Binding a strand edge and its loops on a PfkB carbohydrate kinase

The site on the carbohydrate kinase PfkB domain-containing protein from Chloroflexota posed a mixed chemical problem. A short strand, proline-rich loops and a helical turn presented nonpolar side chains among backbone polar groups and charged residues. A binder had to cover the former while compensating the latter for any water it displaced.

Target sequence: MVTSPDFLAIGHVTKDLLSGGGYVVGGTATYAALTAHGLGLSVAVLTSAPPDLDLSHLMRGIDLHVVPSPVATTFENIYEGQRRYQFVHSTASPLRASYLPPAWRQASVVLLGPLVDELGLDWLGAFPAALVGVTPQGWMRQWNSNGRVMSKPWLDAERILSSVDVLVFSEEDVGGDQTLIQRYTEMARIAVVTRGRAGARVFWEGSARDFPAFRAREVDPTGAGDVFAAAFLVRLKETGVLYQAATFANCTASFAIEGSGTASIPSRQQVEERLRCGELYE

Starting 87-residue minibinder: MKIELVSYKEFKKYEDYEIVAVGPSYKNGEKKVYLIVVNEEKEEFRIIEMDEEEYEEFKKKYPDRPLYNEELLEKYSDFFGEIYSLI

The two are predicted to dock like this:
């Protein structure tokens, strides 16, 4: 019997290629689902991948529906100093709202986390009873014939943001463009802009408030924004209080960056302890 | 449309059905592979359940059959919620 999850993540899982060969599994849905699971929620993921991408170990305890695809969404990141160049090598199949098991429409918290434009406008209004958040990277990417990823304007921003509860994105997602930050945060009911060690800025009802990051030893910042988004939505659903959600999400993300990939995604107990005893950046 | 989950042992009955797609499922912590086939004239789907060994056997036995038909997947996209409820 399919039951309704506490937390539902929708978006591609990815093969993130390693320089020495092989890959790790990444993507917004991966980081978000593992975060919600570590916080003790029942979790489901709707994604797309071929059968040869084995998710059984990584996603243990998470309910998966995997839309058929001949390939997985595959990224390569090449670093030259502090600059990152991203390449997309393949894109998995689109995710349509009609694929959703009926019970999952009753999820309490939903994250729409596209990576390569896999979520269309058919997702708007699909979850009338849920707290719905978005991370918008997949609607702001394009790539050339060699697969090099570049930004593009988020053409459907107003339509999407008028139908969801929370927007979470980083300054890096828009290349630091303050005009775009202002535009998108003004369209959203609640918006959060993450800024790494500078913490997060929460926008609500024409106001903005800054929340400092927790001190952490950074090993790998990959997925920190996705971990933040999941934890923010979870705590906002639990408390209804924006400052509690922002602080909790900053704390949760501070653990995730302390290990490689998904290795340091925390339990709820770990997060609650650091909330009490952790140090903040100024 | 009639939609029925069947064992790979019965696949020979459906060899002439068009393959829509193949995908994994992770039910009860157990990975399975599902082959979705359609007969448009009979208005029938069959979902062929395989373990990983059966999937490897299937690929060796039918190496020239495409495992992904984008046109059929799009045409029948409205049924995939129902299909996934059986998996």
């Amino acid at each position: 019997m399919v039951t309704s999850p506490d937390f539902l993540a929708i978006g591609h899982v990815t093969k993130d290629l390693l320089s020495g060969g092989g890959y790790v599994v990444g993507g917004t849905a991966t980081y978000a689902a593992l975060t919600a699971h570590g916080l003790g929620l029942s979790v489901a993921v709707l994604t797309s991948a071929p059968p040869d991408l084995d998710l059984s170990h990584l996603m243990r305890g998470i309910d998966l529906h995997v839309v058929p695809s001949p390939v997985a969404t595959t990224f390569e990141n090449i670093y030259e100093g502090q600059r990152r160049y991203q390449f997309v090598h393949s894109t998995a199949s689109p995710l349509r709202a009609s694929y959703l098991p009926p019970a999952w429409r009753q999820a309490s918290v939903v994250l729409l986390g596209p990576l390569v434009d896999e979520l269309g406008l058919d997702w708007l209004g699909a979850f009338p009873a849920a707290l719905v958040g978005v991370t918008p990277q997949g609607w702001m990417r394009q790539w050339n014939s060699n697969g090099r990823v570049m930004s593009k304007p988020w053409l459907d921003a107003e339509r999407i943001l008028s139908s969801v509860d929370v927007l979470v994105f980083s300054e890096e997602d828009v290349g630091g463009d303050q005009t775009l930050i202002q535009r998108y945060t003004e369209m959203a009911r609640i918006a959060v802009v993450t800024r790494g060690r500078a913490g997060a800025r929460v926008f609500w009802e024409g106001s903005a408030r800054d929340f400092p990051a927790f001190r952490a030893r950074e090993v790998d910042p990959t997925g920190a924004g996705d971990v933040f988004a999941a934890a923010f939505l979870v705590r906002l659903k639990e408390t209804g209080v924006l400052y509690q959600a922002a602080t909790f999400a900053n704390c949760t993300a501070s653990f995730a960056i302390e290990g490689s990939g998904t290795a340091s995604i925390p339990s709820r107990q770990q997060v609650e302890e650091r909330l009490r005893c952790g140090e903040l950046y100024e | 449309m009639k939609i029925e989950l069947v064992s790979y042992k019965e696949f020979k009955k459906y060899e002439d059905y068009e393959i829509v797609a193949v995908g994994p499922s992770y039910k009860n912590g157990e990975k399975k592979v599902y082959l979705i086939v359609v007969n448009e004239e009979k208005e029938e789907f069959r979902i062929i359940e395989m373990d990983e060994e059966e999937y490897e056997e299937f690929k060796k036995k039918y190496p020239d059959r495409p495992l992904y038909n984008e046109e059929l997947l799009e045409k029948y996209s409205d049924f995939f919620g129902e299909i996934y409820s059986l998996i």

The binder's second strand lay against target Pro51, Val66 and Pro68, while its third helix covered target Tyr99. Each mutant was made from the best design so far, called the parent. All structures and effects described here were predictions from a model, untested by experiment.

(1) For Tyr68Gln, in a binder loop, the model expected binding to fall sharply. The tyrosine had rested against target Pro68, Ser69 and Pro70, plausibly because aromatic faces pair well with proline rings. The glutamine mutant could not be placed reliably, so its contacts remained unknown, and the parent was kept.

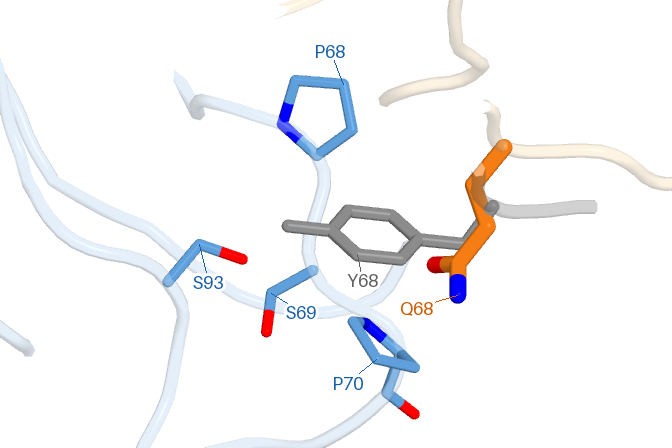
Tyr68Gln is shown with the old side chain in gray, the new one in orange, and target Pro68, Ser69, Pro70 and Ser93 in blue. Dashes in these pictures mark polar contacts in a single prediction; the text counts only contacts that most of the models share.

(2) With Tyr68Asn included, the binder was predicted to fall far short of the parent. Asparagine reached only Pro70 of the three target residues, and binder Val33 lost contact with target Pro51. A small polar amide apparently could not replace the broad surface of the ring. Tyrosine stayed.

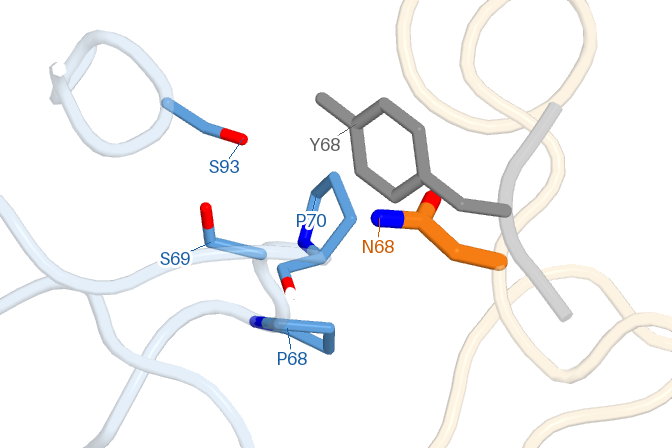
Tyr68Asn is shown beside target Pro68, Ser69, Pro70 and Ser93.

(3) The modelled grip of the Tyr84Phe mutant was tighter than before. This residue of the binder's third helix retained its contacts with target His65, Val67 and Tyr99 and added Val66. Removing the hydroxyl may have let the ring settle better against this largely nonpolar patch, at least in this parent. The change was carried forward.

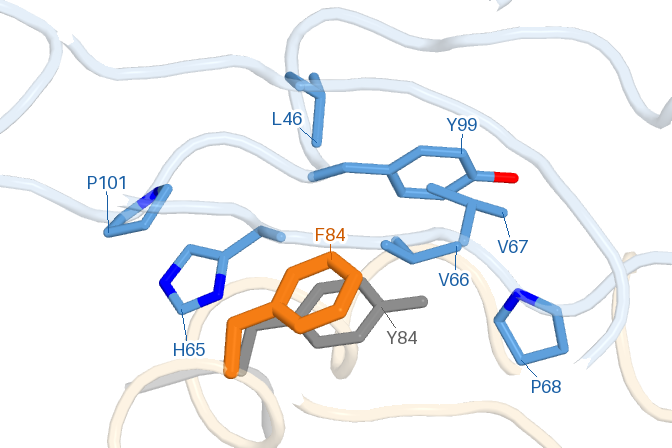
Tyr84Phe is shown among target residues including His65, Val66, Val67 and Tyr99.

(4) The Tyr26Phe mutant showed greatly reduced binding in the model. On the binder's second strand, either ring lay against target Leu55, Ser56, Leu64 and Val66, but only tyrosine formed hydrogen bonds to the backbone of target Leu53 and Leu55. Since the packing partners were unchanged, the loss pointed to the hydroxyl as an anchor for that target loop. Tyr26 was retained.

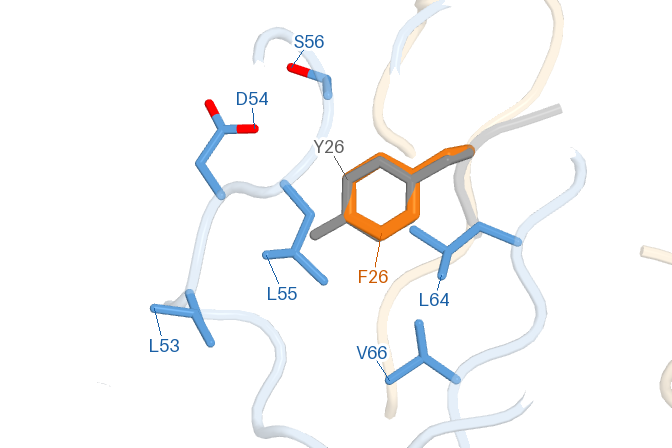
Tyr26Phe is shown with target Leu53, Asp54, Leu55, Ser56, Leu64 and Val66.

(5) For Phe80Tyr, in the binder's third helix, the model expected binding to hold. The ring stayed on target Tyr99 but left Pro68, while binder Tyr68 exchanged a hydrogen bond to target Ser93 for one to the backbone of Ser69. The added hydroxyl found no partner of its own, and the change was not adopted.

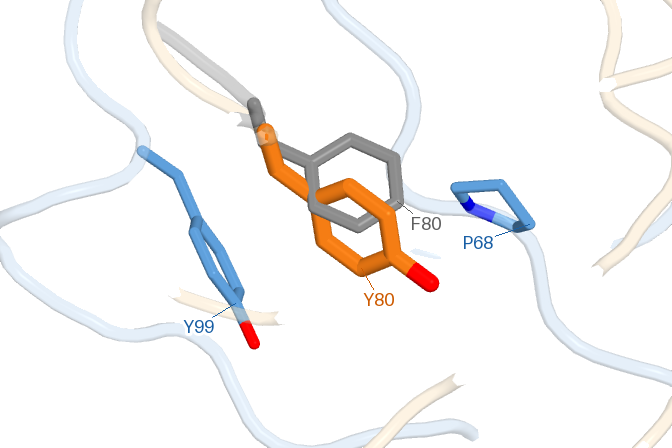
Phe80Tyr is shown next to target Pro68 and Tyr99.

(6) Carrying Tyr68Met, the binder was expected to underperform the parent. Methionine spanned target Pro68, Ser69 and Pro70 but lacked the tyrosine's hydrogen bond to Ser93. Nonpolar coverage alone therefore seemed insufficient, perhaps because a flexible chain supplied neither a rigid face nor a hydroxyl. The parent stood.

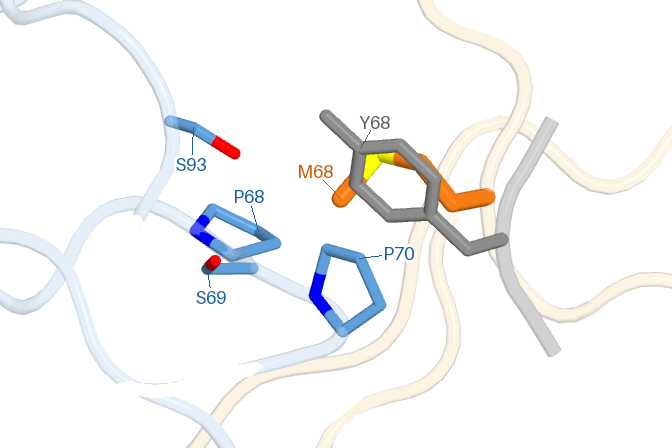
Tyr68Met is shown against target Pro68, Ser69, Pro70 and Ser93.

(7) With Ala21Gly and Gly29Asn together, the computed grip was tighter than before. In the binder's second strand, glycine only grazed target Pro68, against which alanine had packed. In a binder loop, Asn29 formed a hydrogen bond to the backbone of target Gly61, where glycine had made no lasting contact. Binder Pro24 also parted from target Pro50. Either the new bond or the extra room could have helped, and both changes entered the parent.

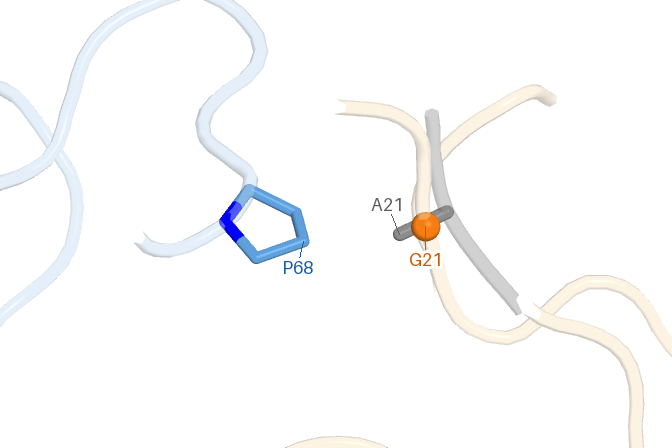
Ala21Gly is shown beside target Pro68.

(8) The Phe84Tyr mutant showed essentially unchanged predicted binding. The restored tyrosine kept target His65 but traded Val66, Val67 and Tyr99 for Val2, Pro101 and Trp104, and the backbone of binder Phe80 gained a hydrogen bond to target His65. This alternative seating may have accommodated the hydroxyl, suggesting that phenylalanine's earlier advantage depended on context. Phe84 remained.

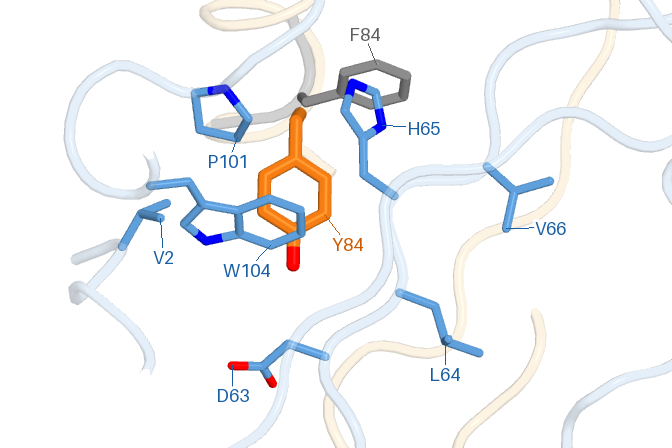
Phe84Tyr is shown among target residues including Val2, His65, Pro101 and Trp104.

(9) For Gly21Asn, the model expected binding to drop steeply. Asparagine packed against target Pro68, and binder Pro24 and Phe84 gained contacts with target Pro50 and Pro68, respectively. However, binder Ser77 lost its packing against target Tyr99, as did binder Phe80 against target Pro68. A polar group larger than alanine or glycine probably crowded this spot and unsettled the third helix. Glycine was kept.

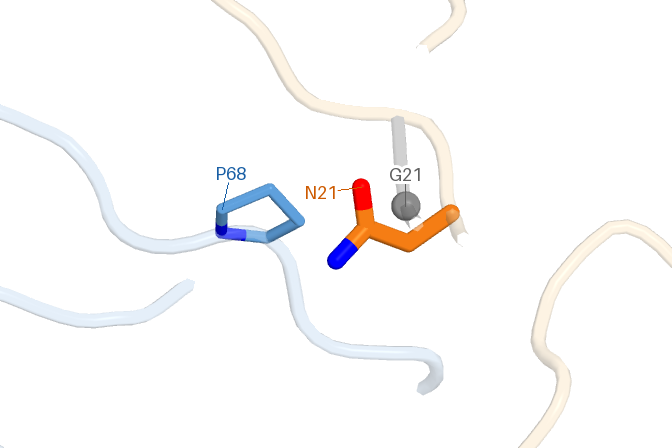
Gly21Asn is shown with target Pro68.

(10) With Tyr68Phe and Gly81Leu included, the binder was predicted to bind less well than the parent. Phe68 preserved the packing against target Pro68, Ser69 and Pro70. In the binder's third helix, Gly81 had skimmed target Ser98 through Pro101, whereas leucine met Pro102. Binder Lys31 gained a salt bridge to target Asp54, but binder Glu56 approached the like-charged target Asp52. The missing hydroxyl, the added bulk or the repulsion could each have contributed, and neither change was retained.

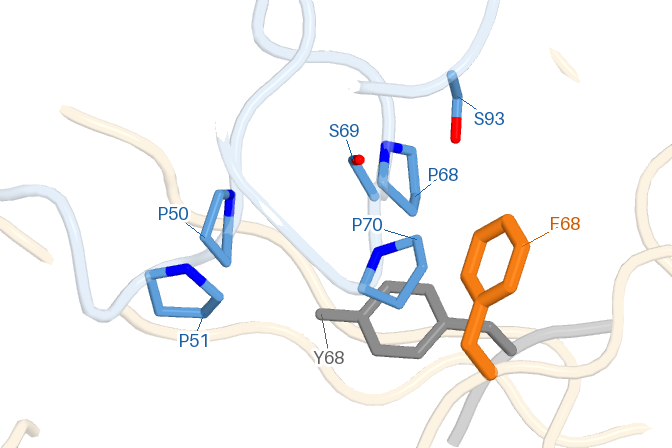
Tyr68Phe is shown with target residues including Pro68, Ser69, Pro70 and Ser93.

(11) The predicted grip of the Pro24Ala mutant was tighter than before. Proline, in the binder's second strand, had touched target Pro51 and Val66 but had no backbone NH to donate. Alanine gave up the first contact, kept the second and formed a backbone-to-backbone hydrogen bond with target Val66. Binder Tyr26 made another with target Leu64, suggesting that removing proline let the two strands pair. Binder Lys31 also gained a salt bridge to target Asp54, and binder Tyr55 a hydrogen bond to target Asp52, although binder Phe84 left target Val66. This mutant became the parent.

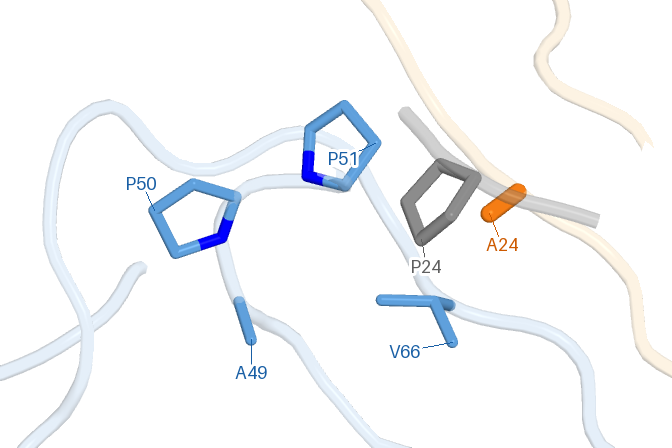
Pro24Ala is shown with target Ala49, Pro50, Pro51 and Val66.

(12) The Val33Ile mutant showed about the same computed binding as the parent. Both side chains, on the binder's third strand, touched only target Pro51. The extra carbon apparently found little more to cover, and valine stayed.

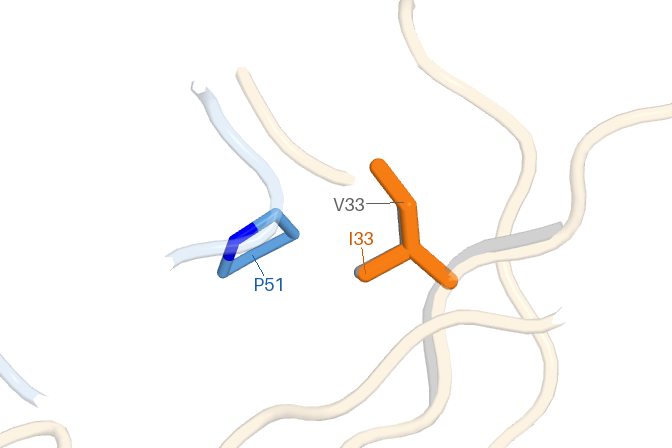
Val33Ile is shown against target Pro51.

(13) For Lys2Glu with Phe45Met, the model expected binding to hold steady. These positions, in the binder's first and fourth strands, made no persistent contact with the target before or after, which probably explained why even a charge reversal mattered little. Neither change was kept.

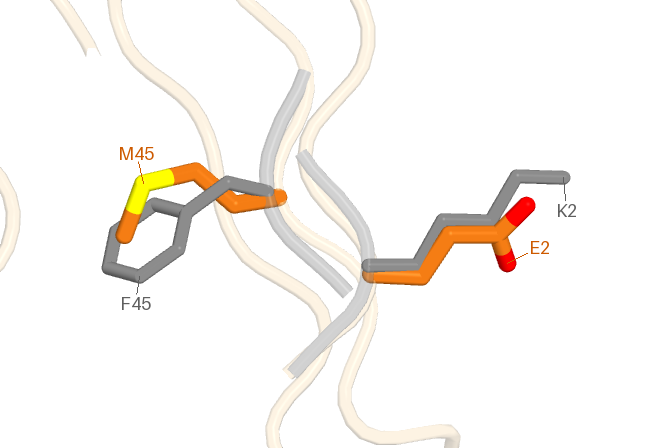
Lys2Glu and Phe45Met are shown with no target residue near enough to be drawn.

(14) With Phe45Met and Ser77Gly included, the binder was expected to track the parent closely. Position 45 again lay outside the interface. In the binder's third helix, Ser77 had packed against target Tyr99 and hydrogen-bonded through its backbone to Ser98, whereas glycine merely brushed both. New hydrogen bonds may have compensated, from binder Ser25 to target His65 and the Leu64 backbone, and from binder Asp78 to target Ser98. The parent was retained.

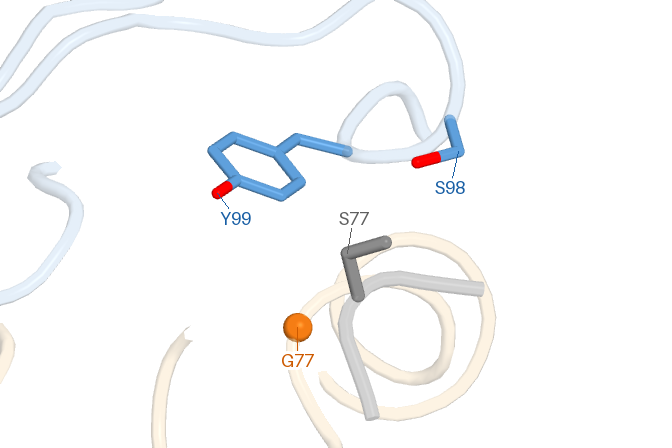
Ser77Gly is shown beside target Ser98 and Tyr99.

The best design was mutant 11, which carried Ala21Gly, Pro24Ala, Gly29Asn and Tyr84Phe and was predicted to bind far better than the starting design.

Final sequence: MKIELVSYKEFKKYEDYEIVGVGASYKNNEKKVYLIVVNEEKEEFRIIEMDEEEYEEFKKKYPDRPLYNEELLEKYSDFFGEIFSLI

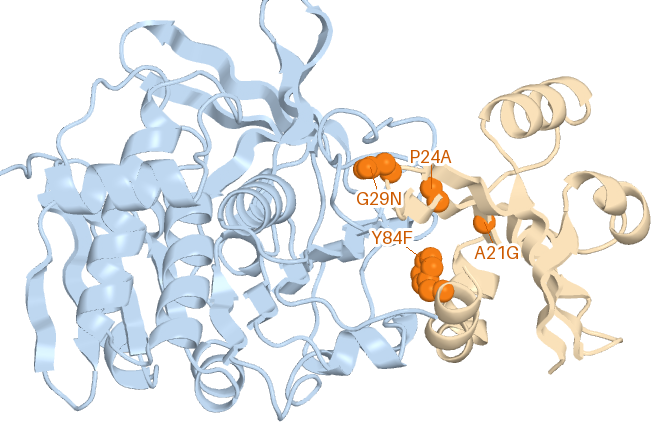
The final complex is shown with the target in pale blue, the binder in pale orange and the side chains that differ from the start as orange spheres.

Overall, the predictions favored a binder that satisfied the target's exposed backbone. They preferred alanine to proline at binder position 24, with strand pairing at target Leu64 and Val66, and strongly preferred tyrosine at position 26, where the hydroxyl reached the backbone of target Leu55. Binder Asn29 added a bond to target Gly61, although its benefit was seen only together with Gly21.

Around this pairing, they favored aromatic rings: binder Tyr68 over target Pro68 to Pro70, and phenylalanine or tyrosine at binder positions 80 and 84, near target Tyr99 and His65. The changes to avoid in the binder were amides or methionine at 68, loss of the hydroxyl at 26, asparagine in place of glycine at 21, and the combination of Phe68 with Leu81.